# Minibinder substitutions against an NTF2-related export protein

The target was an NTF2-related export protein from Mucoromycota.

Target sequence: MDPVGIAEKSTEQFVQFFYGSYDKQRNALGNLYRDSSAILWNGNAFSGAQQYSEFLGRLPVSHHEIDVYDCHPITAMTNTQGATGILINVTGTVKYGDHPNKRTFSQTFILAPDEIQAGNYYVQSDNFRFV

Starting binder: GRSASEEERDRLEYLFEQAAYLYFDGGGSRSEVVSAFREIVDFIEENGDPDFFSDAFVALAELEASANSDDAEDFKEDLVYLIEVIEDIYEALR

The predicted pose of the binder on its target:
């Protein structure tokens, strides 16, 4: 199986799910994170699924529009089943609450492959920034 | 003595008046204005009703981003929005 092709398919599914869930069912996002996950949200650090899920649940209603995303396999993060980590870069716009204007954002994810469920990934690193 | 709620409202009003002065009359730099409003948002967090904190927190993050914009209208728009959010919080405390 081509690692680049796998990363591309996995990224498409992840991006659609992540931002769709963020806007429509934000409490579902916590399942993507682990206790070891490292998160930056506009320079604010969070550690692990629980802390970040609580923070996200407090944020206003949002609407994300994705402009472009790219991904690349991270071969140094290969699990025992041969699946690689994935670096994902996303740019788009987001509108929170009643703010009159959309805000451009940049977001980087590192997805790590699950050691148990083939084809499953979790967010090891997440860096979100308004630009 | 006055109640804790009255002290919180007075403190918020004081911080808001100081920050507004910096922007409108005192000639504060964008960085100084952001720092003044961050102090207000930190105060809201410390005394925080979760419903109030999140709007202010996001609005401050947007202001911090537009502080680096080449277009002065970007900073002004984000600042006006943050001011409106803080005013809504202040009115809710009355």
């Amino acid at each position: 199986m081509d690692p680049v092709g796998i990363a591309e398919k996995s990224t498409e599914q992840f991006v659609q799910f992540f931002y769709g869930s963020y806007d429509k069912q934000r409490n579902a996002l916590g399942n993507l994170y682990r206790d070891s996950s490292a998160i930056l949200w506009n320079g604010n650090a969070f550690s692990g699924a629980q802390q970040y899920s609580e923070f996200l649940g407090r944020l206003p209603v949002s609407h994300h529009e994705i402009d472009v995303y790219d991904c690349h396999p991270i071969t140094a993060m290969t699990n025992t089943q041969g699946a690689t980590g994935i670096l994902i870069n996303v740019t788009g716009t987001v509108k929170y609450g009643d703010h009159p204007n959309k805000r451009t954002f940049s977001q980087t994810f590192i997805l790590a492959p699950d050691e148990i469920q083939a084809g499953n990934y979790y967010v090891q690193s997440d860096n979100f920034r308004f630009v | 003595g006055r109640s804790a709620s009255e002290e919180e409202r007075d403190r918020l009003e004081y911080l808001f008046e100081q920050a507004a002065y910096l922007y409108f009359d005192g000639g504060g730099s964008r960085s100084e204005v952001v720092s003044a409003f961050r102090e207000i948002v930190d105060f809201i967090e410390e005394n925080g009703d979760p419903d109030f904190f999140s709007d202010a927190f996001v609005a401050l993050a947007e202001l911090e981003a537009s502080a680096n914009s080449d277009d002065a209208e970007d900073f002004k728009e984000d600042l006006v929005y943050l001011i409106e959010v803080i005013e809504d919080i202040y009115e809710a405390l009355r």

All structures and binding outcomes here were predicted by computer, not measured.

## 1. Phe53Asp, Glu77Ser, Asp78Phe

On binder helix 3, Phe53 grazed target Arg58. On helix 4, Glu77 hydrogen-bonded to target Asn101, while Asp78 hydrogen-bonded to target His99 and formed a salt bridge with Arg103.

The variant ranked better and became the best design so far. Asp53 had no stable contact, but Ser77 rested on target Pro100, and Phe78 on Pro100, Asn101 and Arg103. Binder Asp55 gained a hydrogen bond to target His99, and binder Val58 reached target Trp41 and Leu59. The added packing may have outweighed the lost polar bonds.

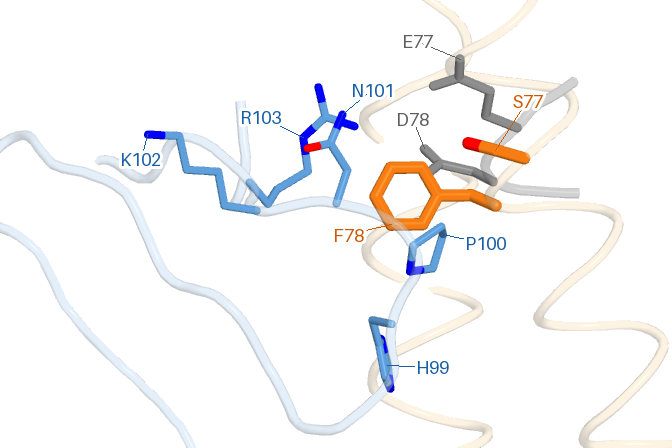
Asp78Phe and Glu77Ser beside target His99, Pro100, Asn101 and Arg103, with old side chains gray, new ones orange and target residues blue. Throughout, dashed lines are the polar contacts of just the one model drawn; the text goes by what most predictions agree on, which may be fewer bonds.

## 2. Ser54Asp, Glu62Ser, Ser66Gln

Binder Ser54 hydrogen-bonded to the backbone of target Arg58, and Ser66 skimmed target Arg103. Binder Glu62 hydrogen-bonded to target His99 and lay against Arg103 and Phe130.

Predicted binding was far weaker, with no reliable placement of the binder. Serine at 62 was probably too short to replace glutamate's contacts.

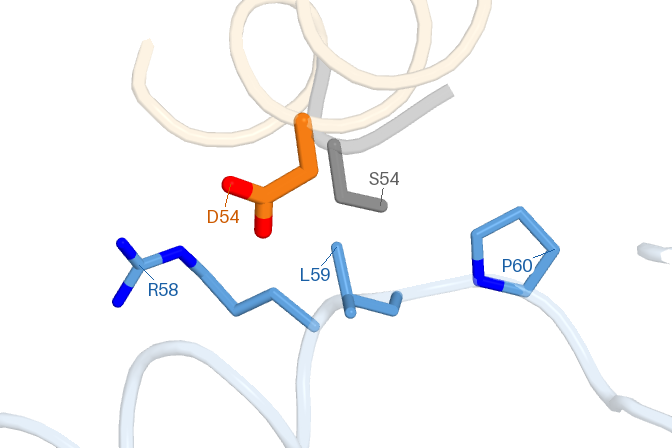
Ser54Asp, overlaid on the earlier pose, near target Arg58, Leu59 and Pro60.

## 3. Phe57Leu, Ala65Gly

On helix 3, binder Phe57 brushed target Trp41, and Ala65 sat against target Arg103 and Phe130.

The ranking was essentially unchanged, and neither substitution was kept. Leu57 lightly touched target Trp41 and Phe55, as Gly65 did Arg103, Phe130 and Val131. Neither the ring nor the methyl group appeared essential.

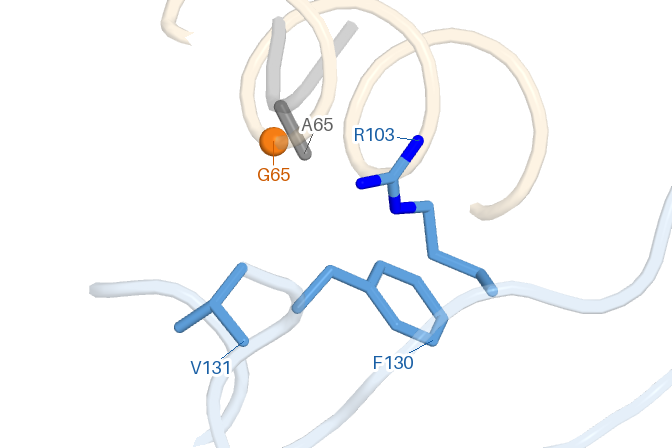
Ala65Gly near target Arg103, Phe130 and Val131.

## 4. Asp51Arg, Asp74Gln, Ser77Arg

Binder Asp51 lay at the edge of target Arg58, Asp74 formed a salt bridge with target Arg103, and Ser77 met target Pro100.

The calculation strongly disfavored the variant and left its pose uncertain. Removing acids and adding positive charge plausibly suited this arginine-bearing surface poorly.

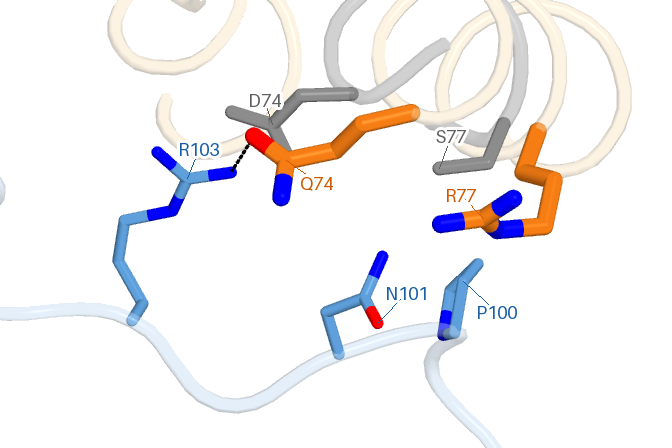
Asp74Gln and Ser77Arg near target Pro100, Asn101 and Arg103.

## 5. Ala65Val, Ser77Arg, Tyr81Ser

Binder Ala65 contacted target Arg103 and Phe130. On helix 4, Ser77 touched target Pro100, and Tyr81 covered the target loop from Asp98 to Pro100.

This combination ranked far worse, without a dependable pose. Losing the broad tyrosine ring may have uncovered the loop, though either larger replacement could also have interfered.

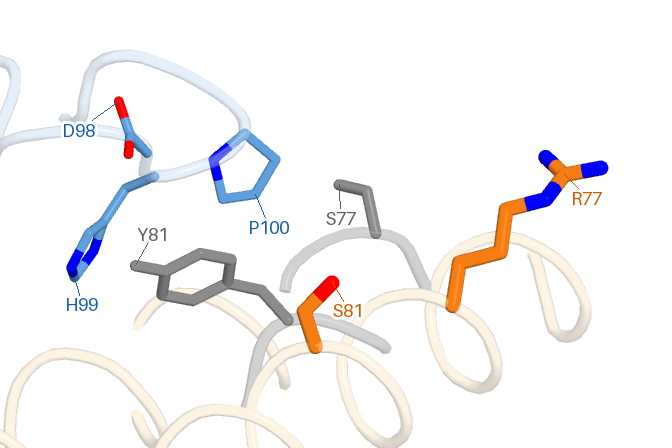
Tyr81Ser and Ser77Arg, overlaid on the earlier pose, beside target Asp98, His99 and Pro100.

## 6. Asp51Asn, Ser54His, Ala61Tyr

Binder Asp51 grazed target Arg58, whose backbone bonded to binder Ser54. Binder Ala61 nestled against target Trp41, Asn42 and Phe130.

Predicted affinity decreased sharply, and no convincing complex emerged. Rings at 54 and 61 probably needed more room than these close contacts allowed.

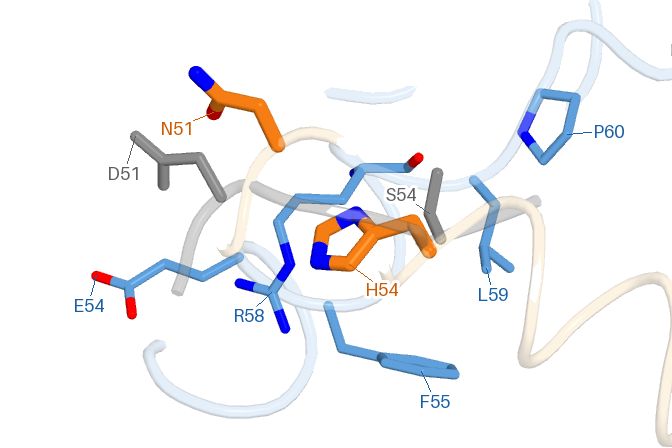
Ser54His and Asp51Asn, overlaid on the earlier pose, near target Phe55, Arg58, Leu59 and Pro60.

## 7. Asp55Ser, Val58His, Ala59His

Binder Asp55 hydrogen-bonded to target His99, which binder Ala59 only brushed. Binder Val58 sat among target Trp41, Leu59, Tyr96, His99 and Phe130.

The variant was far inferior by the score, its placement unresolved. A polar histidine at 58 may have matched the largely hydrophobic pocket badly.

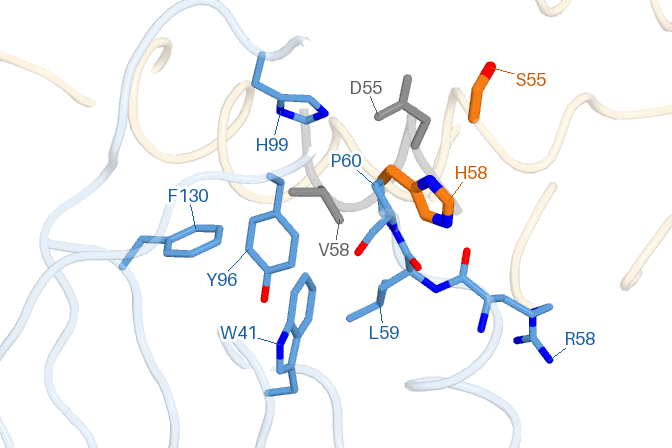
Val58His and Asp55Ser, overlaid on the earlier pose, among target Trp41, Leu59, Tyr96, His99 and Phe130.

## 8. Phe57Met, Glu62Lys, Ala65Glu

Binder Phe57 skimmed target Trp41. Binder Glu62 bonded to target His99 and, like Ala65, lay against target Arg103 and Phe130.

The result ranked much worse, and its pose was doubtful. Reversing the charge at 62, close to target Arg103, was one plausible cause.

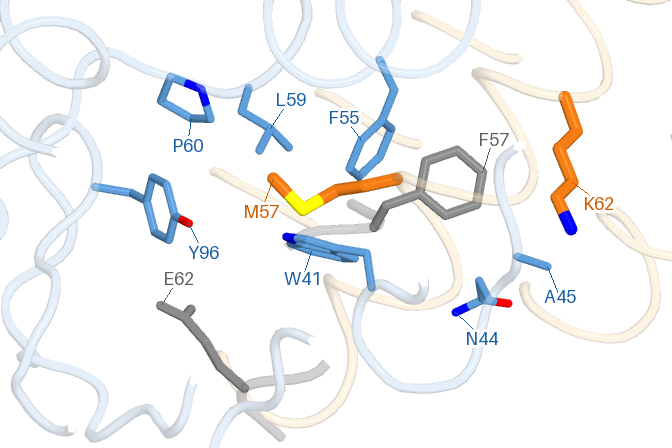
Phe57Met and Glu62Lys, with target Trp41, Asn44, Phe55 and Tyr96.

## 9. Ser54Gly, Glu62Ile, Ser77Ala

Binder Ser54 and Glu62 hydrogen-bonded to target Arg58 and His99, respectively, and Ser77 rested on target Pro100.

Binding was predicted to be much weaker, with no trustworthy pose. Isoleucine could not supply glutamate's hydrogen bond, and glycine may have loosened helix 3.

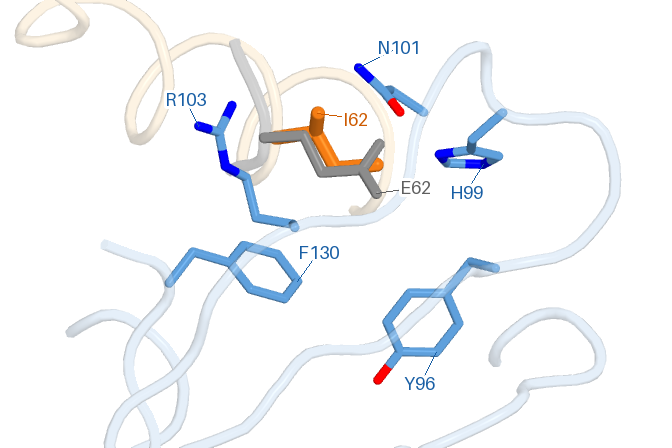
Glu62Ile, overlaid on the earlier pose, near target Tyr96, His99, Arg103 and Phe130.

## 10. Asp55Phe, Phe57Leu, Glu62Leu

Binder Asp55 and Glu62 both hydrogen-bonded to target His99, while Phe57 lightly met target Trp41.

The variant was heavily disfavored by the calculation and could not be placed reliably. Leu57 had been tolerated in variant 3, so exchanging the acids around target His99 for hydrophobic groups was the likelier cause.

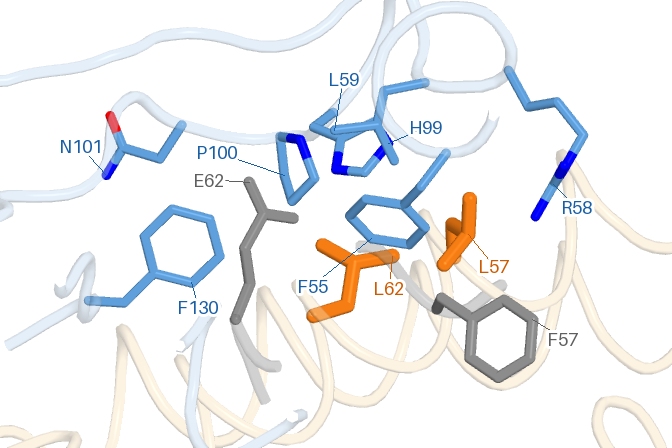
Glu62Leu and Phe57Leu, overlaid on the earlier pose, near target Phe55, Leu59, His99 and Phe130.

## 11. Glu45Arg, Phe52Ala, Ser54Ala

Binder Glu45, on helix 2, and Phe52, on helix 3, had no lasting target contact. Ser54 touched target Arg58 and Leu59 and bonded to the Arg58 backbone.

Predicted affinity increased, and all three substitutions were carried forward. Arg45 and Ala52 made no stable contact, and Ala54 rested on target Arg58 without the hydrogen bond. Binder Asp51 gained a salt bridge to target Arg58, and binder Phe57 packed against target Asn44. Helix 3 may have seated better, though no single substitution could be credited.

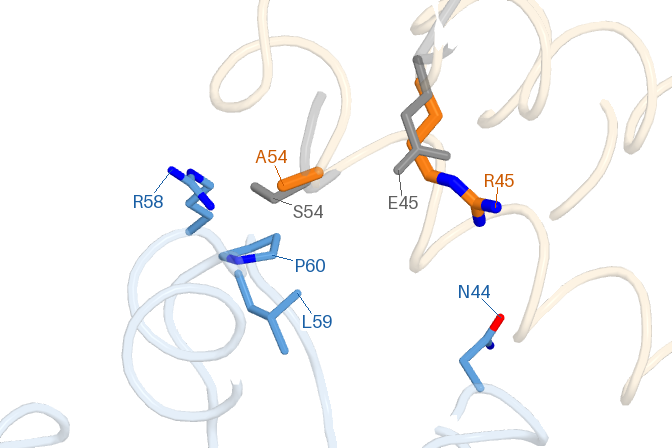
Ser54Ala and Glu45Arg near target Asn44, Arg58, Leu59 and Pro60.

## 12. Ala54Ile, Asp74Glu

Binder Ala54 lay against target Arg58, and Asp74 paired with target Arg103.

The pair ranked far below the best design so far, with an uncertain pose. Branched isoleucine may have crowded position 54, or the longer acid may have misaligned the salt bridge.

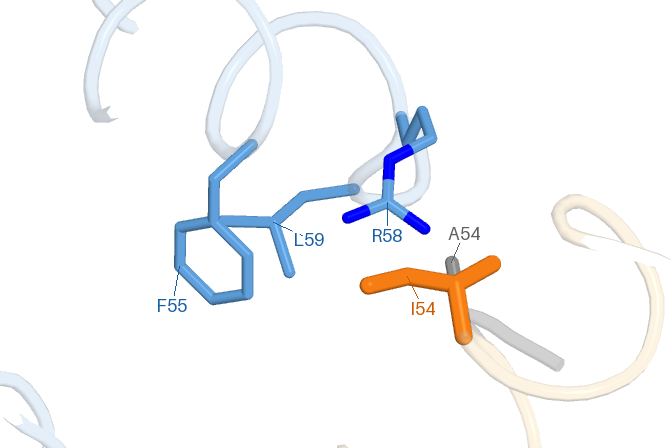
Ala54Ile near target Phe55, Arg58 and Leu59.

## 13. Pro50Glu, Ala59Val, Tyr81Ile

Binder Pro50 leaned on target Arg58, and Ala59 grazed target His99. Binder Tyr81 covered the target's Asp98–Pro100 loop and hydrogen-bonded to Asp98.

Predicted binding weakened greatly, and no credible pose remained. Isoleucine lacked tyrosine's flat ring and hydroxyl, which may both have mattered at this loop.

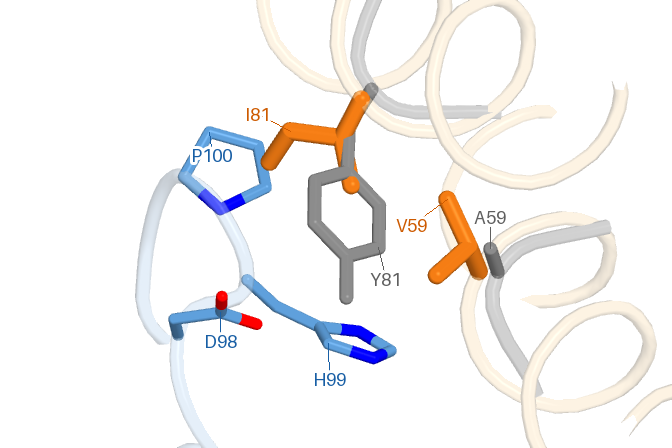
Tyr81Ile and Ala59Val, overlaid on the earlier pose, beside target Asp98, His99 and Pro100.

## 14. Ala65Val, Ser77Asn, Phe78Arg

Binder Ala65 touched target Arg103, Phe130 and Val131. Binder Ser77 and Phe78 met target Pro100, with Phe78 also reaching Asn101 and Arg103.

By the score this variant was much inferior, and its binding mode was unclear. Arg78 may have repelled target Arg103, while Val65, also present in variant 5, may have been too bulky.

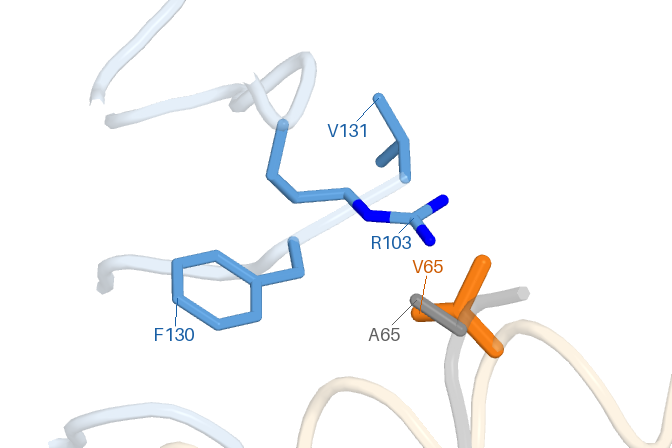
Ala65Val near target Arg103, Phe130 and Val131.

## 15. Pro50Ile, Phe57Leu, Ala61Val

Binder Pro50 contacted target Arg58, and Phe57 lay on target Trp41, Asn44 and Phe55. Binder Ala61 fitted against target Trp41, Asn42 and Phe130.

The ranking fell steeply, with no secure placement. As in variant 6, enlarging position 61 may have pushed the helix away, although losing Pro50 could also have contributed.

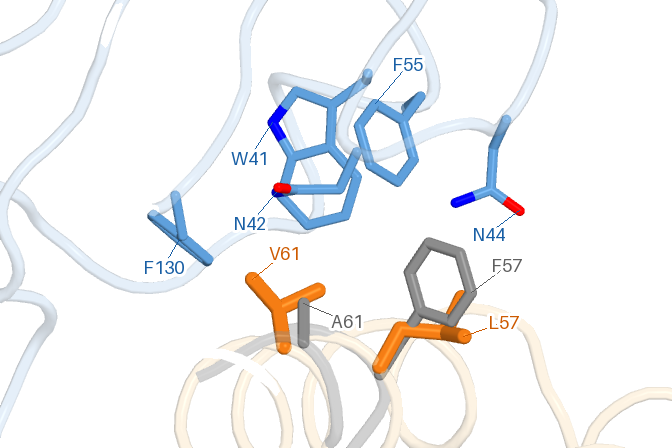
Ala61Val and Phe57Leu, overlaid on the earlier pose, near target Trp41, Asn42, Asn44, Phe55 and Phe130.

## 16. Ala59Ile, Asp74Ser, Tyr81Val

Binder Ala59 skimmed target His99, Asp74 paired with target Arg103, and Tyr81 spanned the target's Asp98–Pro100 loop.

Computed affinity dropped markedly, and the pose was unreliable. Helix 4 probably lost its hold without the salt bridge and the aromatic ring.

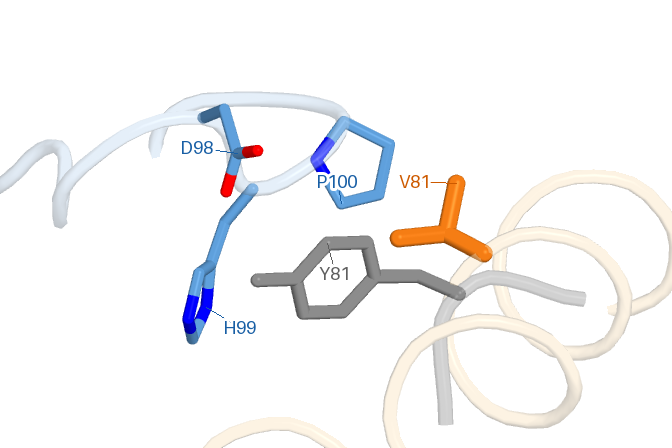
Tyr81Val, overlaid on the earlier pose, beside target Asp98, His99 and Pro100.

## 17. Asp55Thr, Ser77His, Tyr81Ser

Binder Asp55 bonded to target His99, Ser77 touched target Pro100, and Tyr81 bonded to target Asp98 while covering its loop.

This set ranked far worse and gave no well-defined complex. Removing Tyr81 was again a likely contributor, though never tested alone.

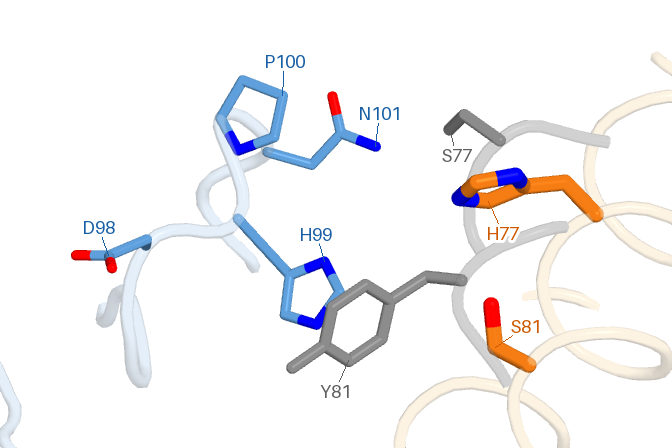
Tyr81Ser and Ser77His beside target Asp98, His99, Pro100 and Asn101.

## 18. Val58Leu, Ser77Ala

Binder Val58 occupied the pocket formed by target Trp41, Leu59, Tyr96, His99 and Phe130, and Ser77 rested on target Pro100.

The calculation favored this pair, which became the best design so far. Leu58 kept valine's contacts and also reached target Pro60, while Ala77 stayed on Pro100. Leucine may have filled the pocket more fully, and both replacements generally suit helices better.

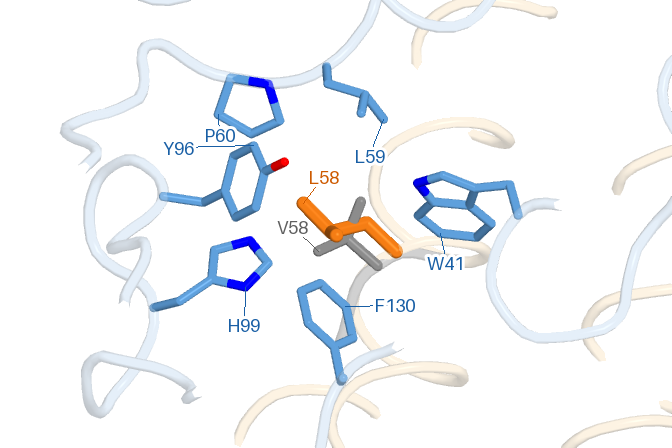
Val58Leu among target Trp41, Leu59, Pro60, Tyr96, His99 and Phe130.

## 19. Phe57Gln, Phe78Ser, Asp88Glu

Binder Phe57 lay against target Trp41, Asn44 and Phe55, and Phe78 against target Pro100 and Asn101. Binder Asp88, on helix 4, had no persistent contact.

Predicted binding was stronger, and the substitutions were kept. Gln57 hydrogen-bonded to target Asn44 while still touching Phe55, Ser78 hydrogen-bonded to target Arg103, and Glu88 made no stable contact. Binder Arg45 also bonded to target Asn44, while binder Asp55 lost its bond to target His99. Pairing with polar target side chains may have more than repaid the lost aromatic packing.

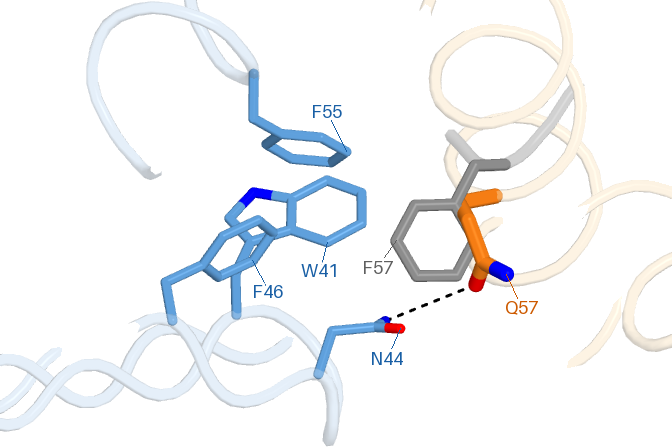
Phe57Gln near target Trp41, Asn44, Phe46 and Phe55.

## What the predictions favor

Variant 19 was the best overall, ranking far above the start with a confidently predicted interface.

Final binder: GRSASEEERDRLEYLFEQAAYLYFDGGGSRSEVVSAFREIVDFIRENGDPDADADAQLALAELEASANSDDAEDFKASLVYLIEVIEEIYEALR

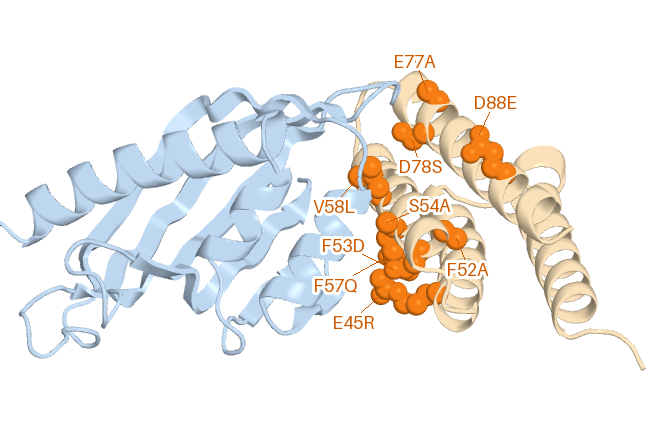
The final complex, with the target pale blue, the binder pale orange and side chains differing from the start as orange spheres.

Substitutions always came in groups, so these preferences are inferences.

At the center, the predictions favor an aliphatic residue at binder position 58, with leucine filling the pocket around target Trp41, Leu59, Tyr96 and Phe130. Close approaches call for small side chains: alanine at binder positions 54 and 61, alanine or glycine at 65, and alanine or serine at 77.

Around that core, the favored binder acids are Asp51 for target Arg58, Glu62 for target His99, and Asp74 for target Asn101 and Arg103. Binder Tyr81 supplies a ring and hydroxyl for the target's Asp98–Pro100 loop, and binder Pro50 rests on target Arg58. Positions 57 and 78 accepted phenylalanine, but the best design used hydrogen-bonding partners: Gln57, joined by Arg45, for target Asn44, and Ser78 for target Arg103.

The predictions argue against bulk at binder positions 54, 59, 61 and 65, histidine at 58, and positive charge facing the target's arginines. Every variant that replaced binder Glu62, Asp74 or Tyr81 ranked far worse, so those residues are best retained.